# A nanobody against a Pseudomonas CBS domain protein

The target is a CBS domain-containing protein from Pseudomonas, and its sequence here may represent just one domain. The binding site combines strands, their adjoining loops and one side of a helix.

Target sequence: MAIGEYCNRDVVIAAPTESILTAAQLMRDYHVGDLVLAEQIEHDRYRPVGIVTDRDIVLEIVANDETEPERIPVGDIQLRNLITAKDSEDLFDVIGRMREFGVRRMPVVDAQGLLVGIVSADDLLGVLADNLRDLSRLVGYQNLREEHERAEDDL

Starting nanobody, 120 residues: DVQLVESGGGLVQPGGSLRLSCAASGDISSIFYMGWYRQAPGKQRELVATIDSSGSTNYADSVKGRFTISRDNAKNTVYLQMNSLRPEDTAVYYCNAVVYGSRGRLRNYWGQGTLVTVSS

Predicted structure:
């Protein structure tokens, strides 16, 4: 199950050079709690370089009373190494990586490392739950058919 | 929507200079990047330079030190100053604006292109 088939392609990105004020405004305007930080490589092609959350911005402002948020690049407050998934990777390997690094969201990239979308643990949980439900319905239907056919044969 | 109007192309001798302009209008409050691309005959369109709303710039390696992108926020206009022009700079130059659209997904807008010819 290739992760690229399940990622969300409606990802909100910001340049790492944009201010934390601009980043917060994007989060408000598009109702998201995080942004992928990315650099434009070519037409419609972006290399992810980080993820920033509303929590990161709040902590930066609170921890530094003299901060002017319009002057602080959002890339300067991103302290975590970026963890990504390739779009060809298996869904279960991605879940394992999320657990290993303690992340609930990962940018998804193509073979050239360019942004395709974002995947979250909540999205993947939904995918797995749907597949488990479908498999359970298939097994249940086959069992009912076998029981029905056996009853007719005994007659 | 965003409208882009380019100007400044033409014929120039090797070593010469040109300044391209791109005026943006329409819904320009949501611009992520503006930039210049070029396409030479028989080649793919390539990135030349970009500038974001913070004024941060990026250049293709082939034009670093020769080309300068800049913008005038009062006029909503982006410029490409092209110095030390070479025959391999001959191309159609396109202005690009990348804007936040629905759900924050980026959308591209393009100008019509302006021809730059560098020849003796």
């Amino acid at each position: 199950m290739a992760i690229g088939e399940y990622c969300n392609r409606d990802v909100v990105i910001a340049a790492p050079t944009e201010s934390i004020l601009t980043a917060a405004q994007l989060m408000r305007d598009y109702h998201v709690g995080d942004l992928v930080l990315a650099e434009q490589i070519e037409h419609d092609r972006y290399r992810p370089v980080g993820i920033v959350t509303d929590r990161d911005i709040v902590l930066e402002i609170v921890a530094n009373d003299e901060t002017e948020p319009e002057r602080i690049p959002v890339g300067d407050i991103q302290l975590r190494n970026l963890i990504t998934a390739k779009d060809s990777e298996d869904l279960f390997d991605v879940i394992g990586r999320m657990r290993e690094f303690g992340v609930r969201r990962m940018p998804v990239v193509d073979a050239q490392g360019l942004l395709v979308g974002i995947v979250s643990a909540d999205d993947l949980l939904g995918v797995l739950a749907d597949n488990l439900r479908d498999l359970s319905r298939l097994v249940g239907y086959q069992n009912l058919r076998e029981e029905h056919e056996r009853a007719e044969d005994d007659l | 929507d965003v409208q882009l109007v380019e100007s400044g192309g033409g014929l120039v001798q090797p070593g010469g200079s040109l300044r391209l302009s791109c005026a943006a209008s329409g819904d320009i409050s949501s611009i992520f990047y503006m930039g210049w691309y070029r396409q030479a005959p028989g080649k793919q369109r390539e990135l030349v330079a970009t500038i974001d709303s913070s004024g941060s710039t990026n250049y293709a390696d082939s034009v670093k030190g020769r080309f300068t992108i800049s913008r005038d926020n009062a006029k909503n206009t982006v410029y490409l100053q092209m110095n030390s022009l070479r025959p391999e700079d001959t191309a159609v130059y396109y202005c690009n604006a990348v804007v936040y659209g629905s759900r924050g997904r980026l959308r591209n807008y393009w100008g019509q292109g302006t021809l730059v010819t560098v020849s003796s």

Numbering runs sequentially along each chain and follows no antibody scheme. Every structure and every verdict on binding comes from computation, and none is measured. Each mutant is made from, and compared with, the leading design at that point, called the incumbent.

## CDR3 and CDR2

The Y100S/R103N mutant, modelled with the target, seems a far weaker binder. In the starting design, CDR3's Tyr100 lies against the target's helix residues Leu26 and Tyr30 and hydrogen-bonds to the backbone of target Ile13. Binder Arg103 forms a salt bridge with target Asp10. The replacements remove both a broad ring and a positive charge, and the mutant cannot be placed reliably on the target.

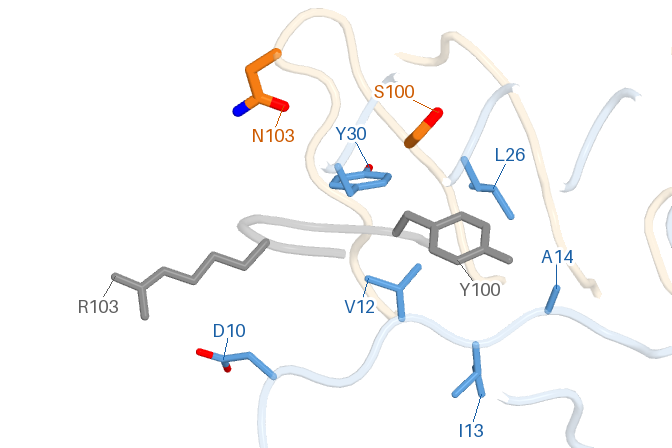
Y100S/R103N laid onto the incumbent's pose near target Asp10, Leu26 and Tyr30, with old side chains gray, new ones orange and target residues blue. Throughout, dashed lines are the polar contacts of just the one model drawn; the text counts only contacts that most of the models share.

With Y100L/R103N, binding is again expected to fall sharply, and no dependable arrangement emerges. Leucine keeps position 100 hydrophobic, but that appears insufficient when the ring and the Arg103 salt bridge are both gone.

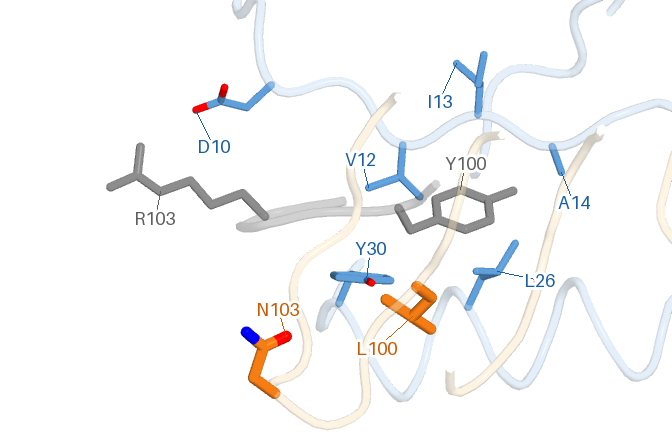
Y100L/R103N superimposed on the incumbent's pose, beside target Asp10, Leu26 and Tyr30.

The D52Y/S54G mutant is predicted to bind more strongly and becomes the incumbent. In CDR2, Asp52 hydrogen-bonds to target Thr17 but sits close to another negative charge, target Glu18. Its successor, Tyr52, rests against target Ala15 and Glu18, plausibly exchanging repulsion for surface contact. Where binder Ser54 only grazes the target, Gly54 makes a backbone hydrogen bond to Glu18, and binder Ser56 gains a hydrogen bond to Thr17. Either replacement could contribute.

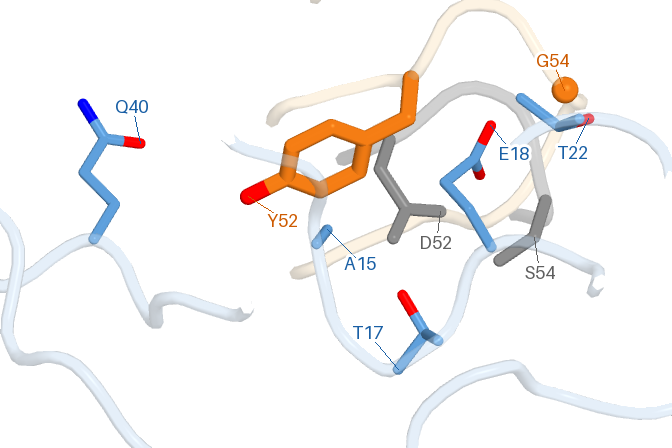
D52Y/S54G with target Ala15, Thr17 and Glu18.

## Around the target's strand and helix

The computed effect of Y100Q/R103Y on target engagement is a large reduction. The incumbent's Tyr100 touches target Val12, Leu26 and Tyr30, a largely nonpolar surface that glutamine may cover poorly. Tyrosine at 103 cannot reproduce the salt bridge to target Asp10. Without a trustworthy model of the complex, both explanations remain inferences.

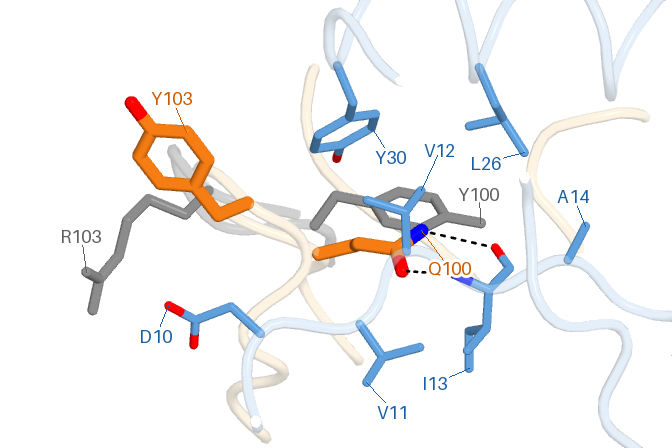
Y100Q/R103Y with target Asp10, Val12, Leu26 and Tyr30.

Taken as a pair, F32D/G104Y appears to disfavor predicted binding strongly. CDR1's Phe32 covers target Ile13, Ala14 and Tyr46, where aspartate would bring a charge against nonpolar groups. CDR3's Gly104 skims target Val11, Val12 and Tyr30 and may have too little room for a ring. The mutant's placement is uncertain, and neither replacement can be singled out.

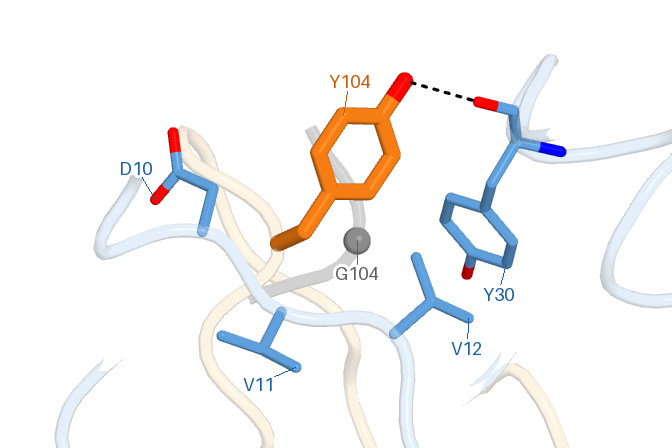
G104Y beside target Val11, Val12 and Tyr30.

## CDR2 and the central contacts

The bottom line on Y52F/G55T is poorer predicted binding. Phe52 meets target Ala15 and Glu18 just as tyrosine does, while Thr55, like the glycine before it, hardly reaches Glu18. The contacts do not explain this loss.

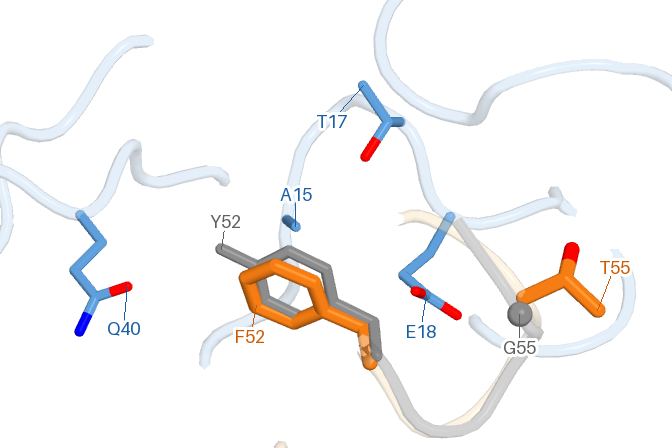
Y52F/G55T near target Ala15, Thr17 and Glu18.

Modelled in the complex, S56A/Y100W seems a weaker binder. Ala56 still touches target Thr17 but lacks serine's hydrogen bonds to Thr17 and Glu18. Trp100 keeps the contacts with target Ile13, Leu26 and Tyr30, loses Val12 and adds a backbone hydrogen bond to Tyr30. Elsewhere, binder Tyr33 gains a hydrogen bond to target Tyr46, while binder Phe32 and Leu106 lose contact with target Tyr46 and Ile13, respectively. The cost could lie in the missing serine hydroxyl or in adjustments around the larger ring.

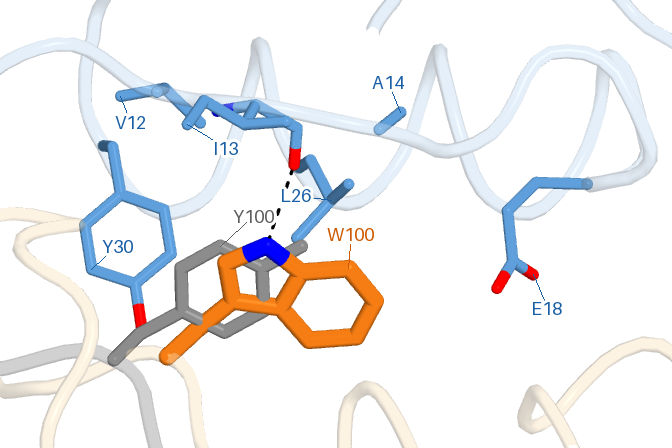
Y100W with target Ile13, Leu26 and Tyr30.

Once F32N/R103Y is introduced, binding is expected to drop steeply, with no convincing bound arrangement. Asparagine is neutral, but it is a small, polar substitute for the ring covering target Ile13 and Ala14. Target Asp10 also loses a charged partner, so either change may be responsible.

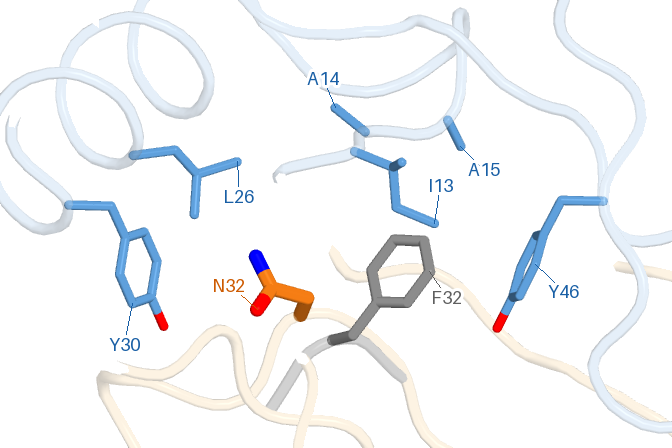
F32N near target Ile13, Ala14 and Tyr46.

The Y52F/R103N mutant probably binds less strongly, according to the prediction. Phe52 retains its contacts with target Ala15 and Glu18. Asn103 still touches target Asp10, but a hydrogen bond takes the place of the salt bridge. Since this complex stays well defined, the earlier, larger losses involving R103N likely owe something to replacing Tyr100.

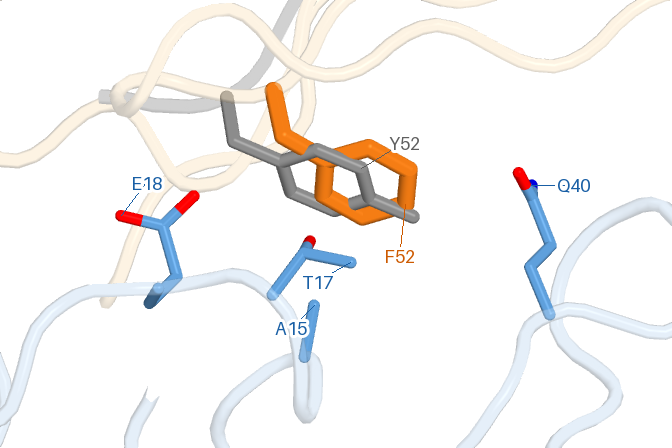
Y52F alongside target Ala15, Thr17 and Glu18.

For G54L/R103Y, modelled target engagement is greatly reduced, and the binder's position is unresolved. Leucine might disturb the turn that lets Gly54 hydrogen-bond to target Glu18, while Tyr103 again removes a charge facing target Asp10.

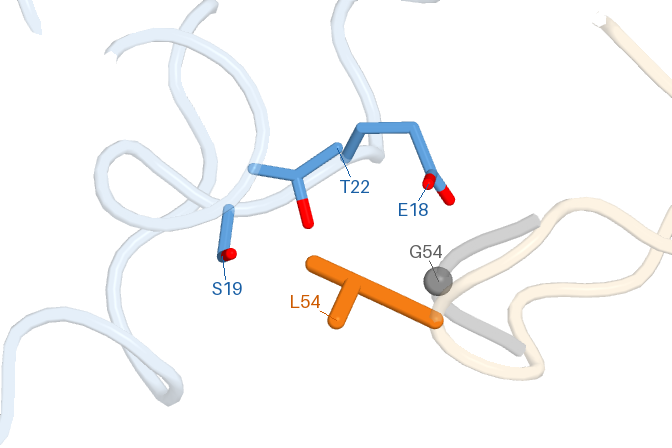
G54L overlaid on the incumbent's pose, near target Glu18, Ser19 and Thr22.

## CDR1 and the neighboring loops

Taken together, Y33F/G54S appears to favor binding in the model, and this mutant becomes the incumbent. CDR1's Tyr33 touches and hydrogen-bonds to target Gln40. Phe33 gives up that bond but lies against both Gln40 and target Tyr46, suggesting that a plain ring suits this spot. Position 54 returns to serine, now contacting target Thr17 and Glu18 and hydrogen-bonding to Thr17.

The binder's framework Tyr37 also gains a hydrogen bond to target His43, while binder Phe32 loses its Tyr46 contact and binder Ser56 its hydrogen bond to Thr17. The net gain cannot be assigned to one replacement.

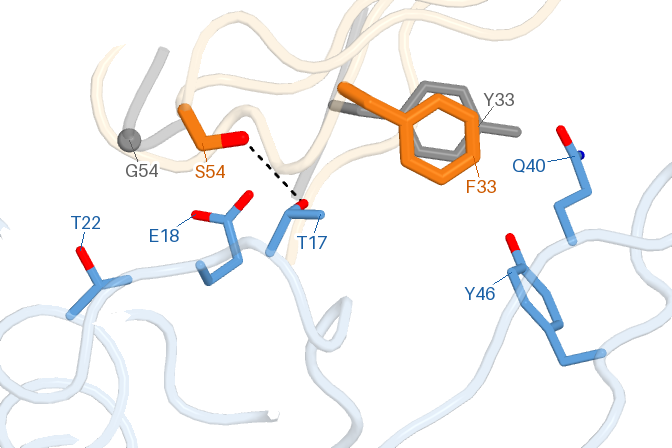
Y33F/G54S with target Thr17, Glu18, Gln40 and Tyr46.

The verdict on F32Y/G101Y is much poorer predicted binding. Tyr32 adds a hydroxyl to a ring that sits on target Ile13, Ala14 and Ala15. In CDR3, Gly101 hydrogen-bonds through its backbone to target Tyr30, a close approach that a bulky side chain could obstruct. No reliable structure is available to distinguish these possibilities.

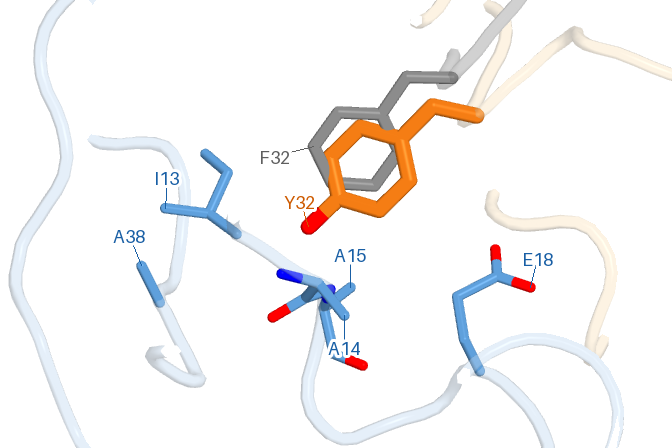
F32Y beside target Ile13, Ala14 and Ala15.

The modelled S54F/N58S mutant seems a weaker binder. Phe54 reaches target Glu18 and Ser19 but forfeits the hydrogen bond to Thr17. Shortening CDR2's Asn58 removes a faint contact with target Gln40. The added ring apparently does not repay these losses.

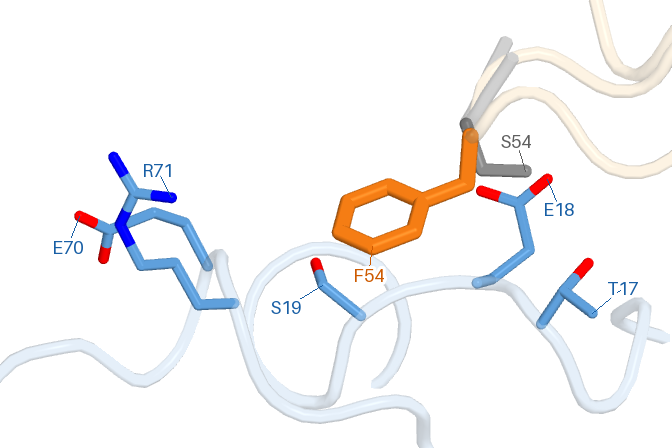
S54F with target Thr17, Glu18 and Ser19.

With F33I/Y100N, binding is expected to decrease. Ile33 keeps target Gln40 but loses Tyr46, which binder Phe32 now touches. Asn100 preserves the hydrogen bond to target Ile13, contacts Val12 and Tyr30 and adds a backbone hydrogen bond to Tyr30, yet misses Leu26. Binder Arg105 also fits less closely against target Asp10. A polar residue can therefore occupy position 100, although losing both rings plausibly leaves the surface less well covered.

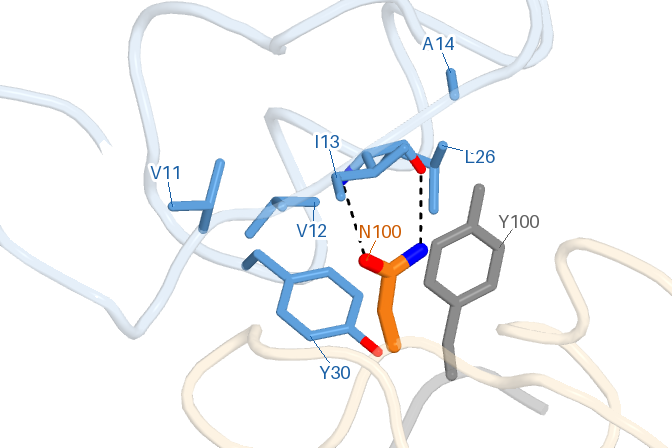
Y100N near target Val12, Ile13, Leu26 and Tyr30.

## Around the binder's Gly104

The computed effect of G104A/N108Y is reduced target engagement. Ala104 settles against target Val12 and Tyr30, which glycine only brushes. Further along CDR3, Tyr108 keeps asparagine's hydrogen bond to target Asp44, adds one to Tyr46 and leans on His43 and Asp44. Binder Arg105 loses its close fit against target Asp10, but otherwise these richer contacts offer little explanation for the decline.

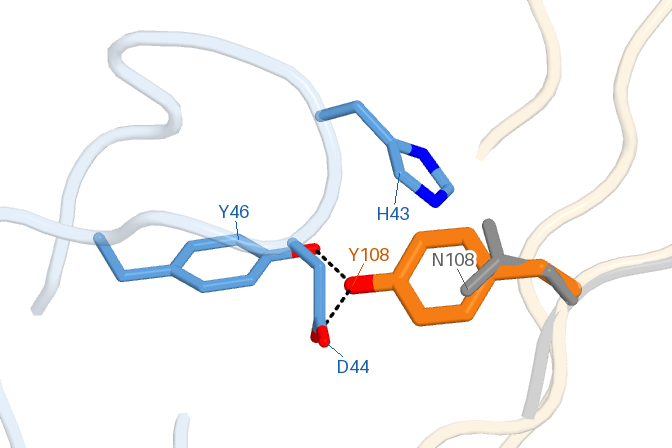
N108Y with target His43, Asp44 and Tyr46.

In combination, Y52F/G104I appears to disfavor predicted binding severely, leaving no credible placement. Phe52 removes the hydroxyl from the ring touching target Ala15, and Ile104 introduces a branched side chain beside target Val11, Val12 and Tyr30. Other Y52F mutants lose less, which points tentatively to crowding at 104.

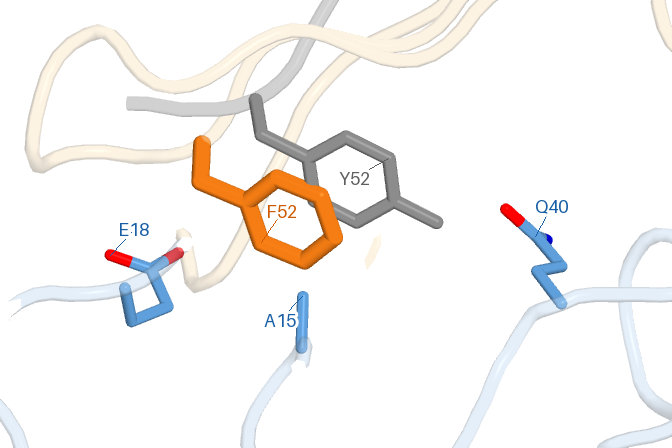
Y52F near target Ala15, Glu18 and Gln40.

## What the target wants

The best design overall is the Y33F/G54S mutant. Because Ser54 is restored, it differs from the start only by Y33F/D52Y. It is predicted to bind far better than the starting nanobody, with moderate confidence in the modelled interface.

Final sequence: DVQLVESGGGLVQPGGSLRLSCAASGDISSIFFMGWYRQAPGKQRELVATIYSSGSTNYADSVKGRFTISRDNAKNTVYLQMNSLRPEDTAVYYCNAVVYGSRGRLRNYWGQGTLVTVSS

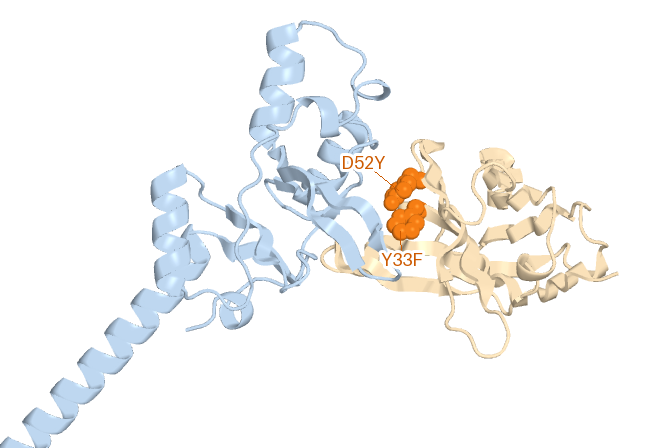
The final complex, with the target pale blue, the binder pale orange and the Y33F/D52Y side chains as orange spheres.

The predictions favor a binder with aromatic rings spread across the site: Phe32 on target Ile13, Ala14 and Ala15, Phe33 on target Gln40 and Tyr46, Tyr52 on target Ala15, and Tyr100 on target Leu26 and Tyr30. Around these, the favored design pairs Arg103 and Arg105 with target Asp10 and presents small serines at 53, 54 and 56 to target Thr17 and Glu18. Its Tyr37 and Trp110 meet target His43, and its Asn108 hydrogen-bonds to target Asp44.

Since all replacements come in pairs, preferences at single positions remain inferences. With that caution, the predictions favor keeping the binder's glycines at 101 and 104 and its tyrosines at 52 and 100. They argue against an acidic side chain near target Glu18, added polarity at binder position 32 and loss of the positive charge at 103.